The target is a DUF3037 family protein from Actinomycetes.

Target sequence: MSTLAYQYVVLRAVPRIEREEFVNIAVVLHCKESNYLALRSGPWRERVLALDPAADTGAIARSLEGVAQVCAPPDGHFASEMTTSERFGWLAAPRSVVVQPGPAHGGTTADPVAQLTALCSEYVDVPRDS

Starting antibody Fv, numbered sequentially along each chain: VH: EVQLEESGPELVKPGASVKISCKASGYSITTALMNWLRQKPGQGLEWIGWVFKDKAKYNEKFKDKATLTADTSSSIVYMHLSSLTSDDNAVYFCTRFTLDDYFDYWGEGTLLTVSS VL: DILMTQTPLSLPVSLGDQASISCRSSQSLQYSAGIYFLEWYLQKPGQSPTLLIYKASNRFSGVPDRFSGSGSGTDFTLKISRVEAEDLGVYYCFQGLKLPGTFGAGTKLEVK

A model of the two together, with the target as the first chain:
């Protein structure tokens, strides 16, 4: 039985920073031992627009693309020589923009890919049945 | 509030070395890349490299000229320029590279003058 | 290295005019469908550069809506719908897709 330590942040859309209201839109998970760093998003567009009908969902989507690029940078990118630990630290840093990380959390798992899927389901997906 | 404070102007002789500093406040320098750019008089901008903790990446053009280091405990990033000539006359900027792949905060620039 | 070619190098205008600045890259700046890592910066006289546009078409926070960016692949344009005195300076395009990050030579926007 192999148990791997991991850490994660939940990414939040903050359509109007001054109001401090947000919708969870993605999870970033890091496992140092397996050198795993990945982003998984869920359906967020309708929830963001319900919170703020004037929200710039294009800007939110483009910010998520930047996060994805840091998770899996193309060859020659600014981030390509950073370790997964360093890139996670960058992604988890507090910032005042429309896509912000929440607090970092941790745990253990046998399968980081499955763990990321489960966390994204728990934090981001809209329950279909109450 | 994020601020980048560069060291003041430098006047040096040919063949000397200089160490330019950039003090960051309002964020942890362990969470972003600090970049250095050069702007020669009347010319455009050139990317020199970035530093992050104990790692640095250089534009090949500058690999034998510049050395970038960071002191995370003091939040200061340094650029050491060696074997200076009049070709090194320029303003040198530090700037922060963010997750959105742009330079959002800039130092005021450090004027370097190499005078015989 | 990705070469960034700006035209024109000098753009004299009257205040209130529309201005258009072109940037062409030697390679595609596409990261993914519809996403291009192309930025525009303004350097006013005696100042550090400031960000105007990122990912080809997105205005940075606080940038007036008279600035717009467009383009795809290797060809990009910055437009200013009505030039104001505070818009004068040198405009640079930048690619951050592939190191070394490279700037265009700049376009000086100045009064006729």
């Amino acid at each position: 039985m192999s148990t791997l330590a991991y850490q994660y942040v939940v990414l939040r859309a903050v359509p109007r920073i001054e109001r401090e209201e947000f919708v969870n839109i993605a999870v970033v998970l890091h496992c140092k031992e397996s050198n795993y760093l990945a982003l998984r998003s869920g359906p967020w567009r309708e929830r963001v627009l319900a919170l703020d009908p004037a929200a710039d969902t294009g800007a939110i989507a483009r910010s998520l693309e930047g996060v994805a690029q840091v998770c899996a940078p193309p060859d020659g990118h600014f981030a390509s020589e950073m370790t997964t630990s360093e890139r996670f630290g960058w992604l988890a840093a507090p910032r005042s923009v429309v896509v912000q990380p929440g607090p970092a959390h941790g745990g253990t798992t046998a399968d980081p890919v499955a763990q990321l899927t489960a966390l994204c389901s728990e934090y981001v997906d809209v329950p279909r049945d109450s | 509030e994020v601020q980048l404070e560069e060291s003041g102007p430098e006047l040096v002789k040919p063949g000397a070395s200089v160490k330019i500093s950039c003090k960051a406040s309002g964020y942890s320098i362990t969470t972003a890349l600090m970049n250095w750019l050069r702007q020669k008089p009347g010319q455009g901008l050139e990317w020199i490299g970035w530093v992050f903790k104990d790692k640095a990446k250089y534009n090949e053009k500058f690999k034998d000229k510049a050395t970038l280091t960071a002191d995370t405990s003091s939040s200061i990033v340094y650029m050491h320029l060696s074997s200076l000539t009049s070709d090194d006359n320029a303003v040198y900027f530090c700037t922060r590279f963010t997750l959105d792949d742009y330079f959002d905060y800039w130092g005021e620039g450090t004027l370097l003058t190499v005078s015989s | 290295d990705i070469l960034m070619t700006q035209t024109p190098l000098s753009l004299p205008v009257s205040l209130g005019d529309q201005a258009s600045i072109s940037c062409r890259s030697s390679q595609s700046l596409q990261y993914s469908a519809g996403i291009y890592f192309l930025e525009w910066y303004l350097q006013k006289p005696g100042q550090s550069p400031t960000l105007l546009i990122y990912k080809a078409s997105n205005r940075f926070s606080g940038v007036p809506d008279r600035f717009s960016g467009s383009g795809s692949g290797t060809d990009f344009t910055l437009k200013i719908s009505r030039v104001e005195a505070e818009d004068l300076g040198v405009y640079y395009c930048f690619q951050g897709l592939k190191l070394p990050g490279t700037f265009g030579a700049g376009t000086k926007l100045e009064v006729k």

All structures and binding outcomes here are computer predictions, not measurements.

Is this binder improved by light Y31L? Tyr31 sits in CDR-L1 and has no contacts to assign, since the starting design cannot be placed reliably on the target.

Prediction: It appears not; binding worsens. The leucine variant also lacks a reliable pose, so contacts offer no explanation. The starting design remains the incumbent, the best so far.

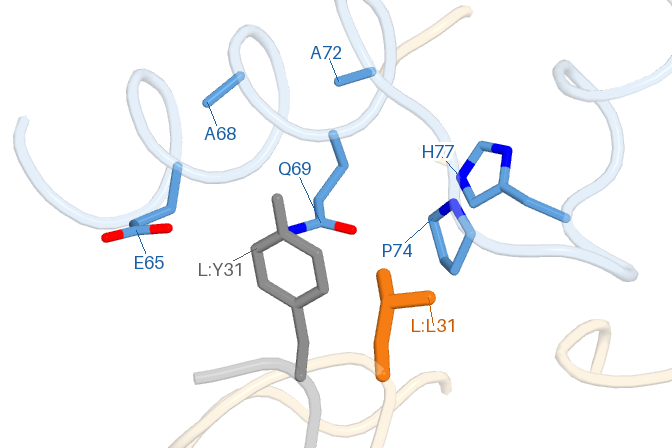
Light Y31L near target Gln69, Pro74 and His77, with the old side chain gray, the new one orange and target residues blue. Throughout, dashed lines are the polar contacts of just the one model drawn; some don't hold up in repeat predictions, and the text doesn't count them.

Suppose heavy T31F and L33N in CDR-H1 were present, with light K55D in CDR-L2. None of the old residues has a known partner. Would this binder become a poorer one?

Prediction: Yes, a poorer one. The variant finds no settled position, and the effects of added bulk, added polarity and reversed charge cannot be separated. All three mutations are dropped.

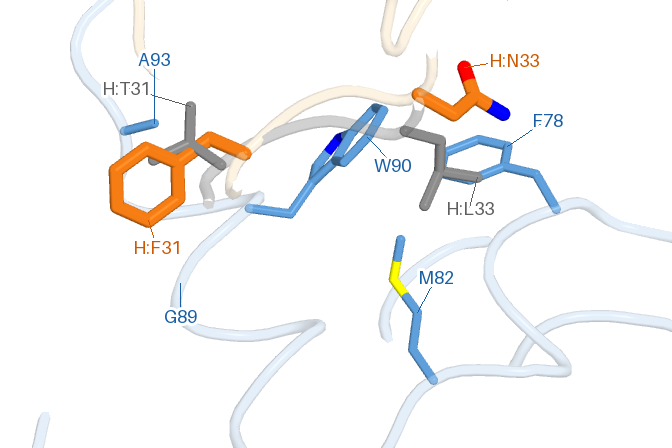
Heavy T31F and L33N near target Phe78, Met82 and Trp90.

Should I expect heavy K55D, which reverses the charge of a CDR-H2 lysine with no established contacts, to leave binding intact or change it?

Prediction: Change it, for the worse. The pose remains uncertain, leaving the cause unclear, and heavy Lys55 stays.

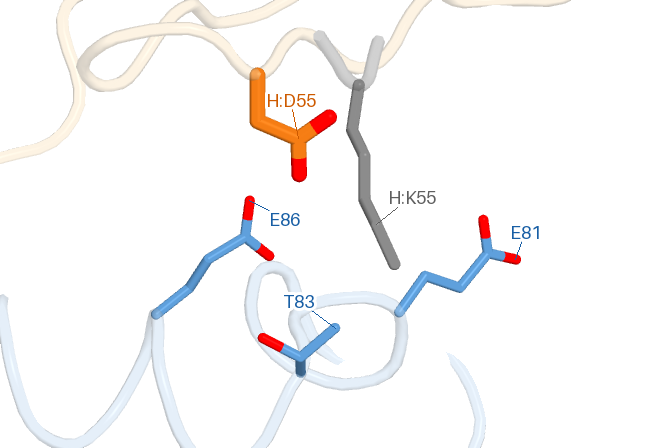
Heavy K55D near target Glu81, Thr83 and Glu86.

Is this binder improved by heavy D101E? The mutation lengthens an acidic CDR-H3 side chain whose partners are likewise unknown.

Prediction: It appears so, by a wide margin. The antibody now takes a well-defined pose, with heavy Glu101 against target Phe78. The extra methylene may supply packing surface while letting the charged tip sit more comfortably. This variant becomes the incumbent.

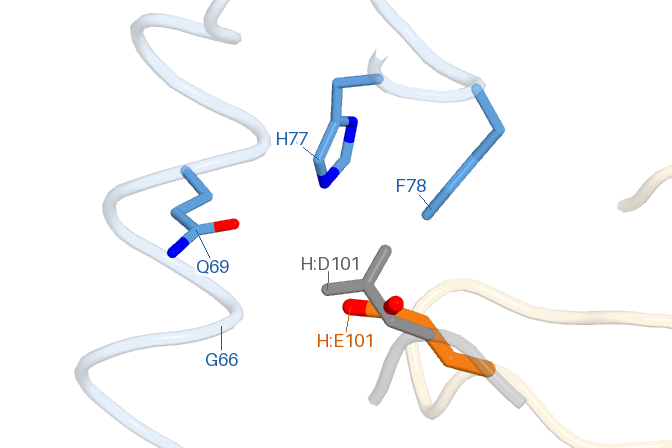
Heavy D101E near target Gln69, His77 and Phe78.

Suppose heavy F52W, F97I and E101D were present. Phe52 in CDR-H2 touches target Met82, Glu86 and Trp90, while Phe97 and Glu101 in CDR-H3 both meet target Phe78. Would this binder become a poorer one?

Prediction: Yes, a much poorer one, with no dependable pose. Restoring heavy Asp101 undoes the previous gain and could be enough, though the two aromatic replacements may contribute. The incumbent stands.

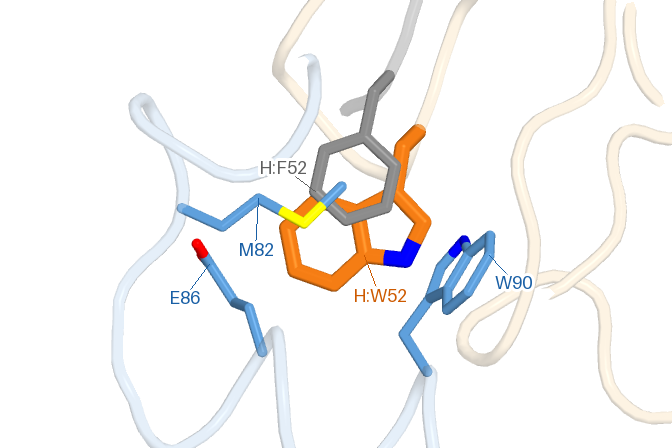
Heavy F52W near target Met82, Glu86 and Trp90.

Should I expect heavy L99V to leave binding intact or change it? Leu99, in CDR-H3, rests against target Trp90, Leu91 and Arg95.

Prediction: Change it, for the better. Valine keeps those partners and adds target Val70. Heavy Trp50 and Lys55 also reach target Met82, and that lysine hydrogen-bonds to the backbone of target Glu81. A more compact hydrophobic side chain probably lets the loop seat better. The mutation joins the incumbent.

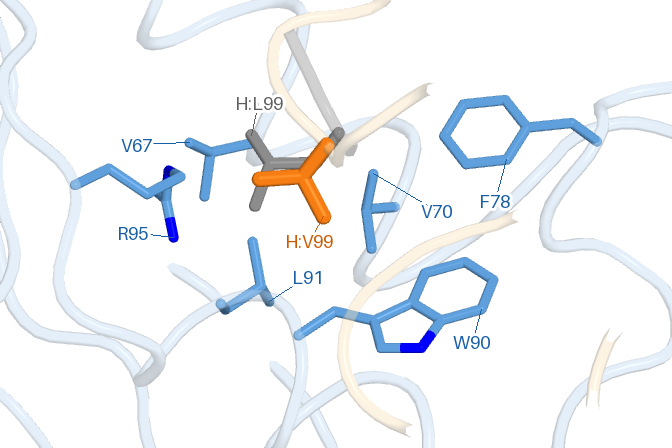
Heavy L99V near target Val70, Trp90, Leu91 and Arg95.

Is this binder improved by heavy S28T, F97W and E101N? Ser28 in CDR-H1 has no lasting contact. Phe97 and Glu101 lie against target Phe78, and Glu101 now also hydrogen-bonds to target His77.

Prediction: It appears not; binding worsens. Heavy Thr28 stays clear of the target, Trp97 still meets Phe78, and Asn101 keeps only the His77 bond. Heavy Trp47 and Trp50 gain target Phe78 and light Tyr31 gains Pro74, while heavy Lys55 loses Met82. These mixed changes single out no cause, and the variant is set aside.

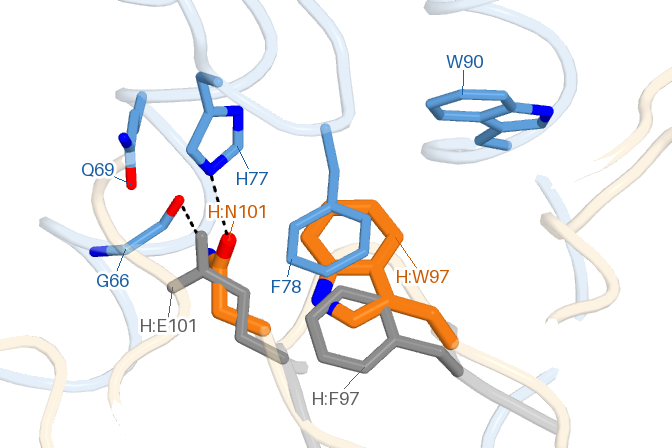
Heavy E101N and F97W near target His77, Phe78 and Trp90.

Suppose heavy S28T, T31S and E101N were present. Ser28 is free of the target, Thr31 touches target Trp90 and Ala93, and Glu101 engages target His77 and Phe78. Would this binder become a poorer one?

Prediction: No, a better one, in a shifted pose. Heavy Thr28 reaches target Pro94, the Ser31 backbone hydrogen-bonds to Trp90, and the Asn101 amide bonds to Gln69 and His77. Heavy Leu33 gains target Met82, and heavy Trp47 and Trp50 gain Phe78. Lost are heavy Thr30's backbone bond to target Trp90, heavy Lys53's salt bridge to Glu86 and heavy Lys55's contact with Met82.

The previous variant shares S28T and E101N, so the difference lies in adding Ser31, keeping Phe97, or both. All three mutations enter the incumbent.

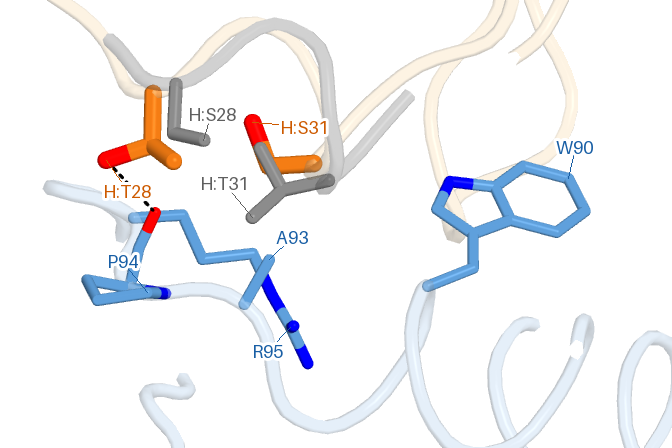
Heavy T31S and S28T near target Trp90, Ala93 and Pro94, with the old binder laid onto the new pose.

Should I expect heavy V99F to leave binding intact or change it? In this pose Val99 touches target Trp90, Leu91 and Arg95.

Prediction: Change it, for the worse. Phenylalanine adds target Gly66, Val67 and Val70, plus a backbone hydrogen bond to Gln69. Yet heavy Phe97 loses target Trp90, and heavy Asp100 loses Ser63. The ring probably displaces its loop neighbors, so touching more of the target need not help. Valine stays.

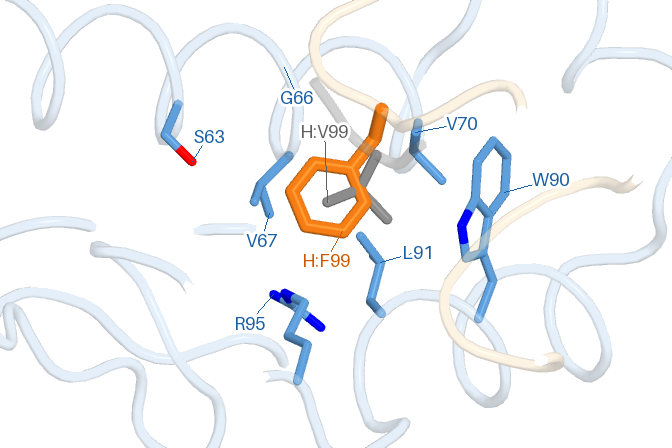
Heavy V99F near target Gly66, Val67, Val70, Trp90 and Leu91.

Is this binder improved by heavy D100S? Asp100, in CDR-H3, lies against target Ser63 and hydrogen-bonds to it.

Prediction: It appears not; binding hardly changes. Serine only grazes target Ser63 and Gly66, while light Leu97 picks up target Pro74. The aspartate's bond seems dispensable, perhaps because water can replace it. The incumbent keeps Asp100.

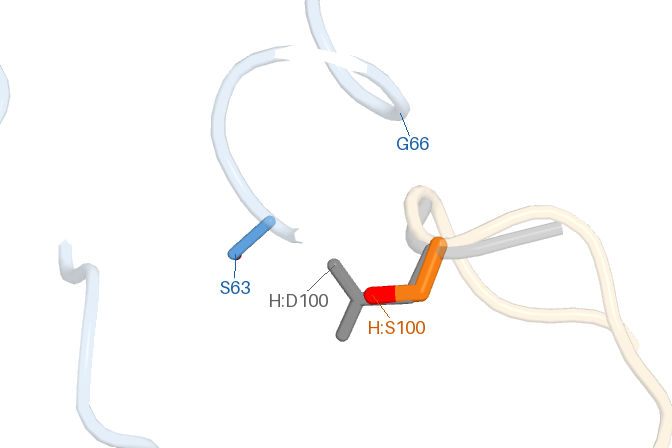
Heavy D100S near target Ser63 and Gly66.

Suppose light L99Q were present. Leu99, in CDR-L3, nestles against target His77 and Phe78 and shares a backbone-to-backbone hydrogen bond with Gly76. Would this binder become a poorer one?

Prediction: Yes, a far poorer one, which can no longer be placed reliably. Glutamine could make the same backbone bond, so the likely problem is a polar amide where leucine covered aromatic rings. Leucine is retained.

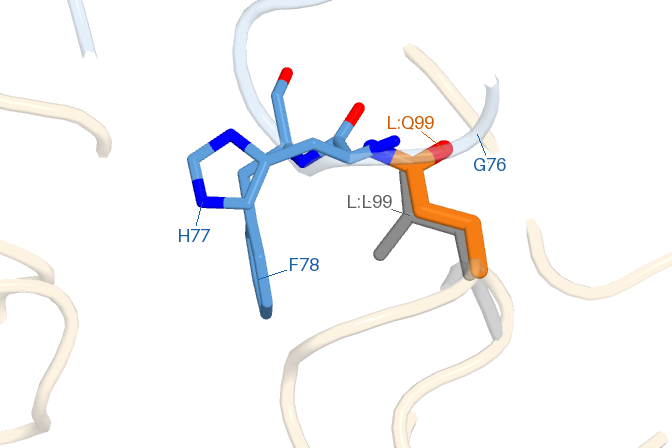
Light L99Q near target Gly76, His77 and Phe78, with the variant laid onto the earlier design's pose.

Should I expect heavy F52H to leave binding intact or change it? Phe52 currently contacts target Met82 and Trp90.

Prediction: Leave it roughly intact. Histidine keeps Met82 but not Trp90, suggesting that a smaller, more polar ring suffices here. The incumbent is unchanged.

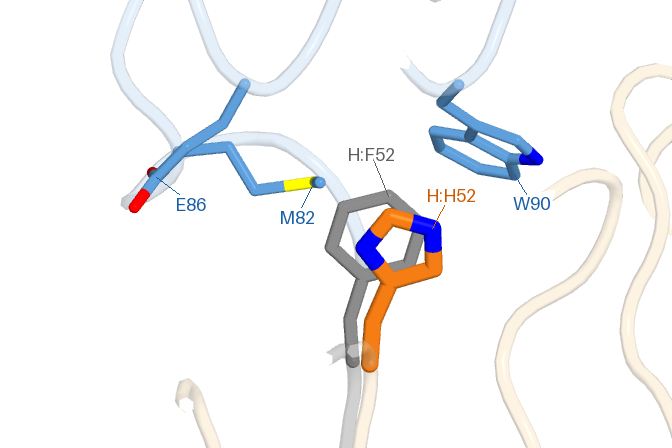
Heavy F52H near target Met82, Glu86 and Trp90.

Is this binder improved by heavy F52P and K57Y with light F37Y? Heavy Phe52 touches target Met82 and Trp90, heavy Lys57 in CDR-H2 forms a salt bridge with Glu81, and light Phe37 in CDR-L1 leans on Gln69 and His77.

Prediction: It appears not; binding worsens sharply. Heavy Pro52 touches only target Glu86. Heavy Tyr57 trades the salt bridge for a bond to the Glu81 backbone, and light Tyr37 bonds to Gln69 but leaves His77. Heavy Lys55 also loses target Glu81 and Glu86. Losing both salt bridges, perhaps with proline distorting CDR-H2, is a plausible cause, though no mutation is isolated. None is kept.

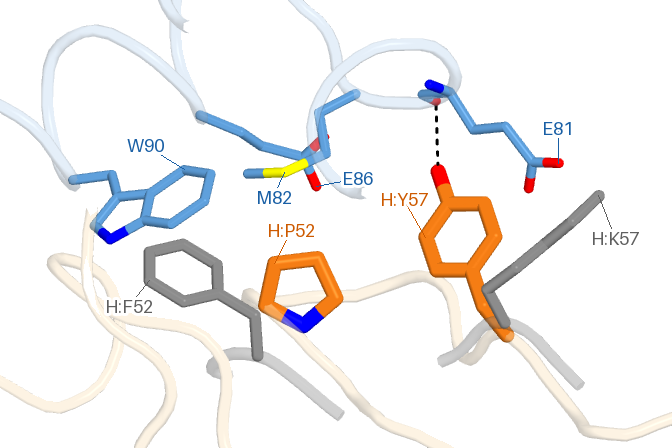
Heavy K57Y and F52P near target Glu81, Met82, Glu86 and Trp90.

Suppose heavy F52Y and F97L were present with light A33K. Heavy Phe52 contacts target Met82 and Trp90, heavy Phe97 contacts Phe78 and Trp90, and light Ala33 in CDR-L1 has no steady partner. Would this binder become a poorer one?

Prediction: Yes, a poorer one. Heavy Tyr52 keeps its contacts and adds a bond to the target Trp90 backbone, while light Lys33 engages nothing. Heavy Leu97 holds Phe78 but loses Trp90, making it a suspect, though an unproven one. The incumbent stands.

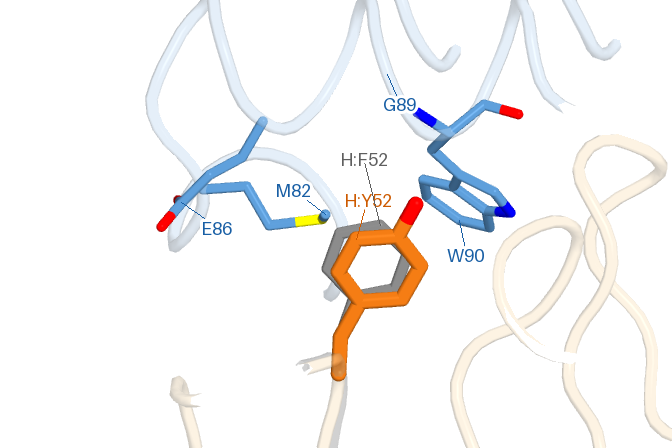
Heavy F52Y near target Met82, Gly89 and Trp90.

Should I expect heavy F97L and T98M with light F94V to leave binding intact or change it? Heavy Phe97 spans target Phe78 and Trp90, heavy Thr98 brushes Trp90, and light Phe94 in CDR-L3 meets Phe78.

Prediction: Change it, greatly for the worse, leaving no trustworthy pose. Removing two rings around target Phe78 may dismantle its pocket, although the longer methionine could also interfere. These mutations are dropped.

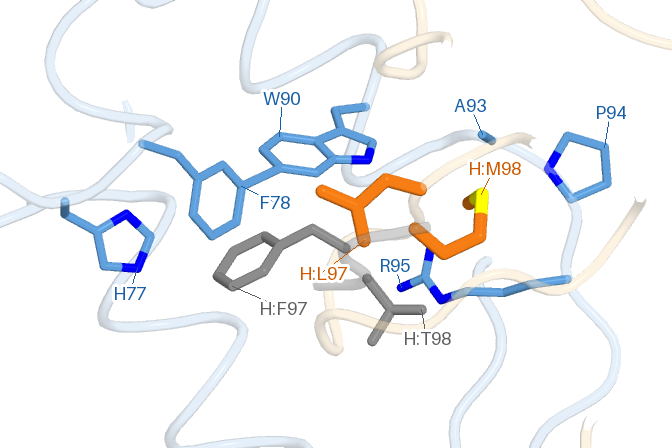
Heavy F97L and T98M near target Phe78, Trp90 and Arg95.

Is this binder improved by heavy V99N, which replaces the valine against target Trp90, Leu91 and Arg95?

Prediction: It appears not; binding falls steeply. Asparagine keeps Trp90 and Leu91 but loses Arg95. Heavy Thr28 also loses target Pro94, light Tyr54 its packing against Arg62, and light Lys55 its salt bridge to Glu65. Burying an amide in this hydrophobic patch probably unsettles the wider interface. Valine stays.

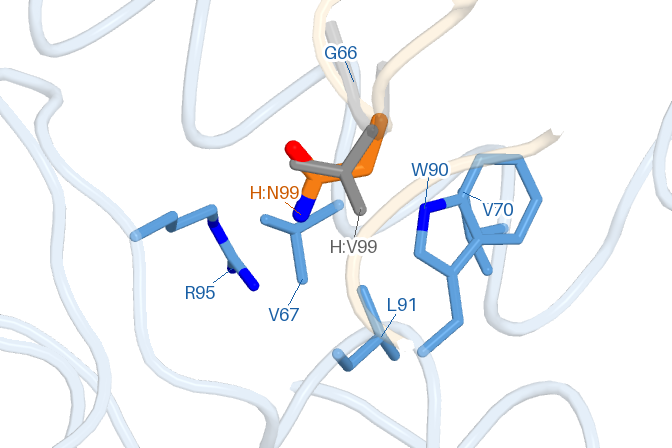
Heavy V99N near target Val70, Trp90, Leu91 and Arg95.

The best design overall carries heavy S28T, T31S, L99V and D101N with the original light chain, and is predicted to bind far better than the start.

Final sequence: VH: EVQLEESGPELVKPGASVKISCKASGYTITSALMNWLRQKPGQGLEWIGWVFKDKAKYNEKFKDKATLTADTSSSIVYMHLSSLTSDDNAVYFCTRFTVDNYFDYWGEGTLLTVSS VL: DILMTQTPLSLPVSLGDQASISCRSSQSLQYSAGIYFLEWYLQKPGQSPTLLIYKASNRFSGVPDRFSGSGSGTDFTLKISRVEAEDLGVYYCFQGLKLPGTFGAGTKLEVK

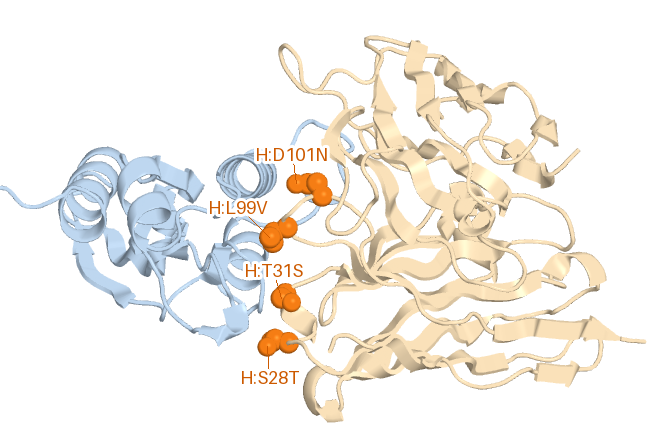
The final complex, with the target pale blue, the binder pale orange and side chains that differ from the start as orange spheres.

What does this target want from a binder? The predictions favor hydrophobic cover for its Phe78, Met82 and Trp90. Heavy Leu33, Trp47, Trp50, Phe97 and Phe103 surround Phe78, together with light Phe94 and Leu99. Heavy 99 does best with compact, nonpolar valine against target Trp90 and Leu91, and heavy 52 accepts phenylalanine or histidine beside Met82.

Around this core, the modelled interface pairs heavy Lys55, heavy Lys57 and light Lys55 with target Glu86, Glu81 and Glu65, respectively. At heavy 101 it favors a hydrogen-bonding partner for target His77, either glutamate or, alongside heavy Thr28 and Ser31, asparagine. Heavy 100 tolerates serine.

The predictions argue against aspartate at heavy 55 or 101, a bulky ring at heavy 99, and polar amides at position 99 of either chain. Replacing heavy Phe97 also looks risky, though that evidence comes only from combined mutations.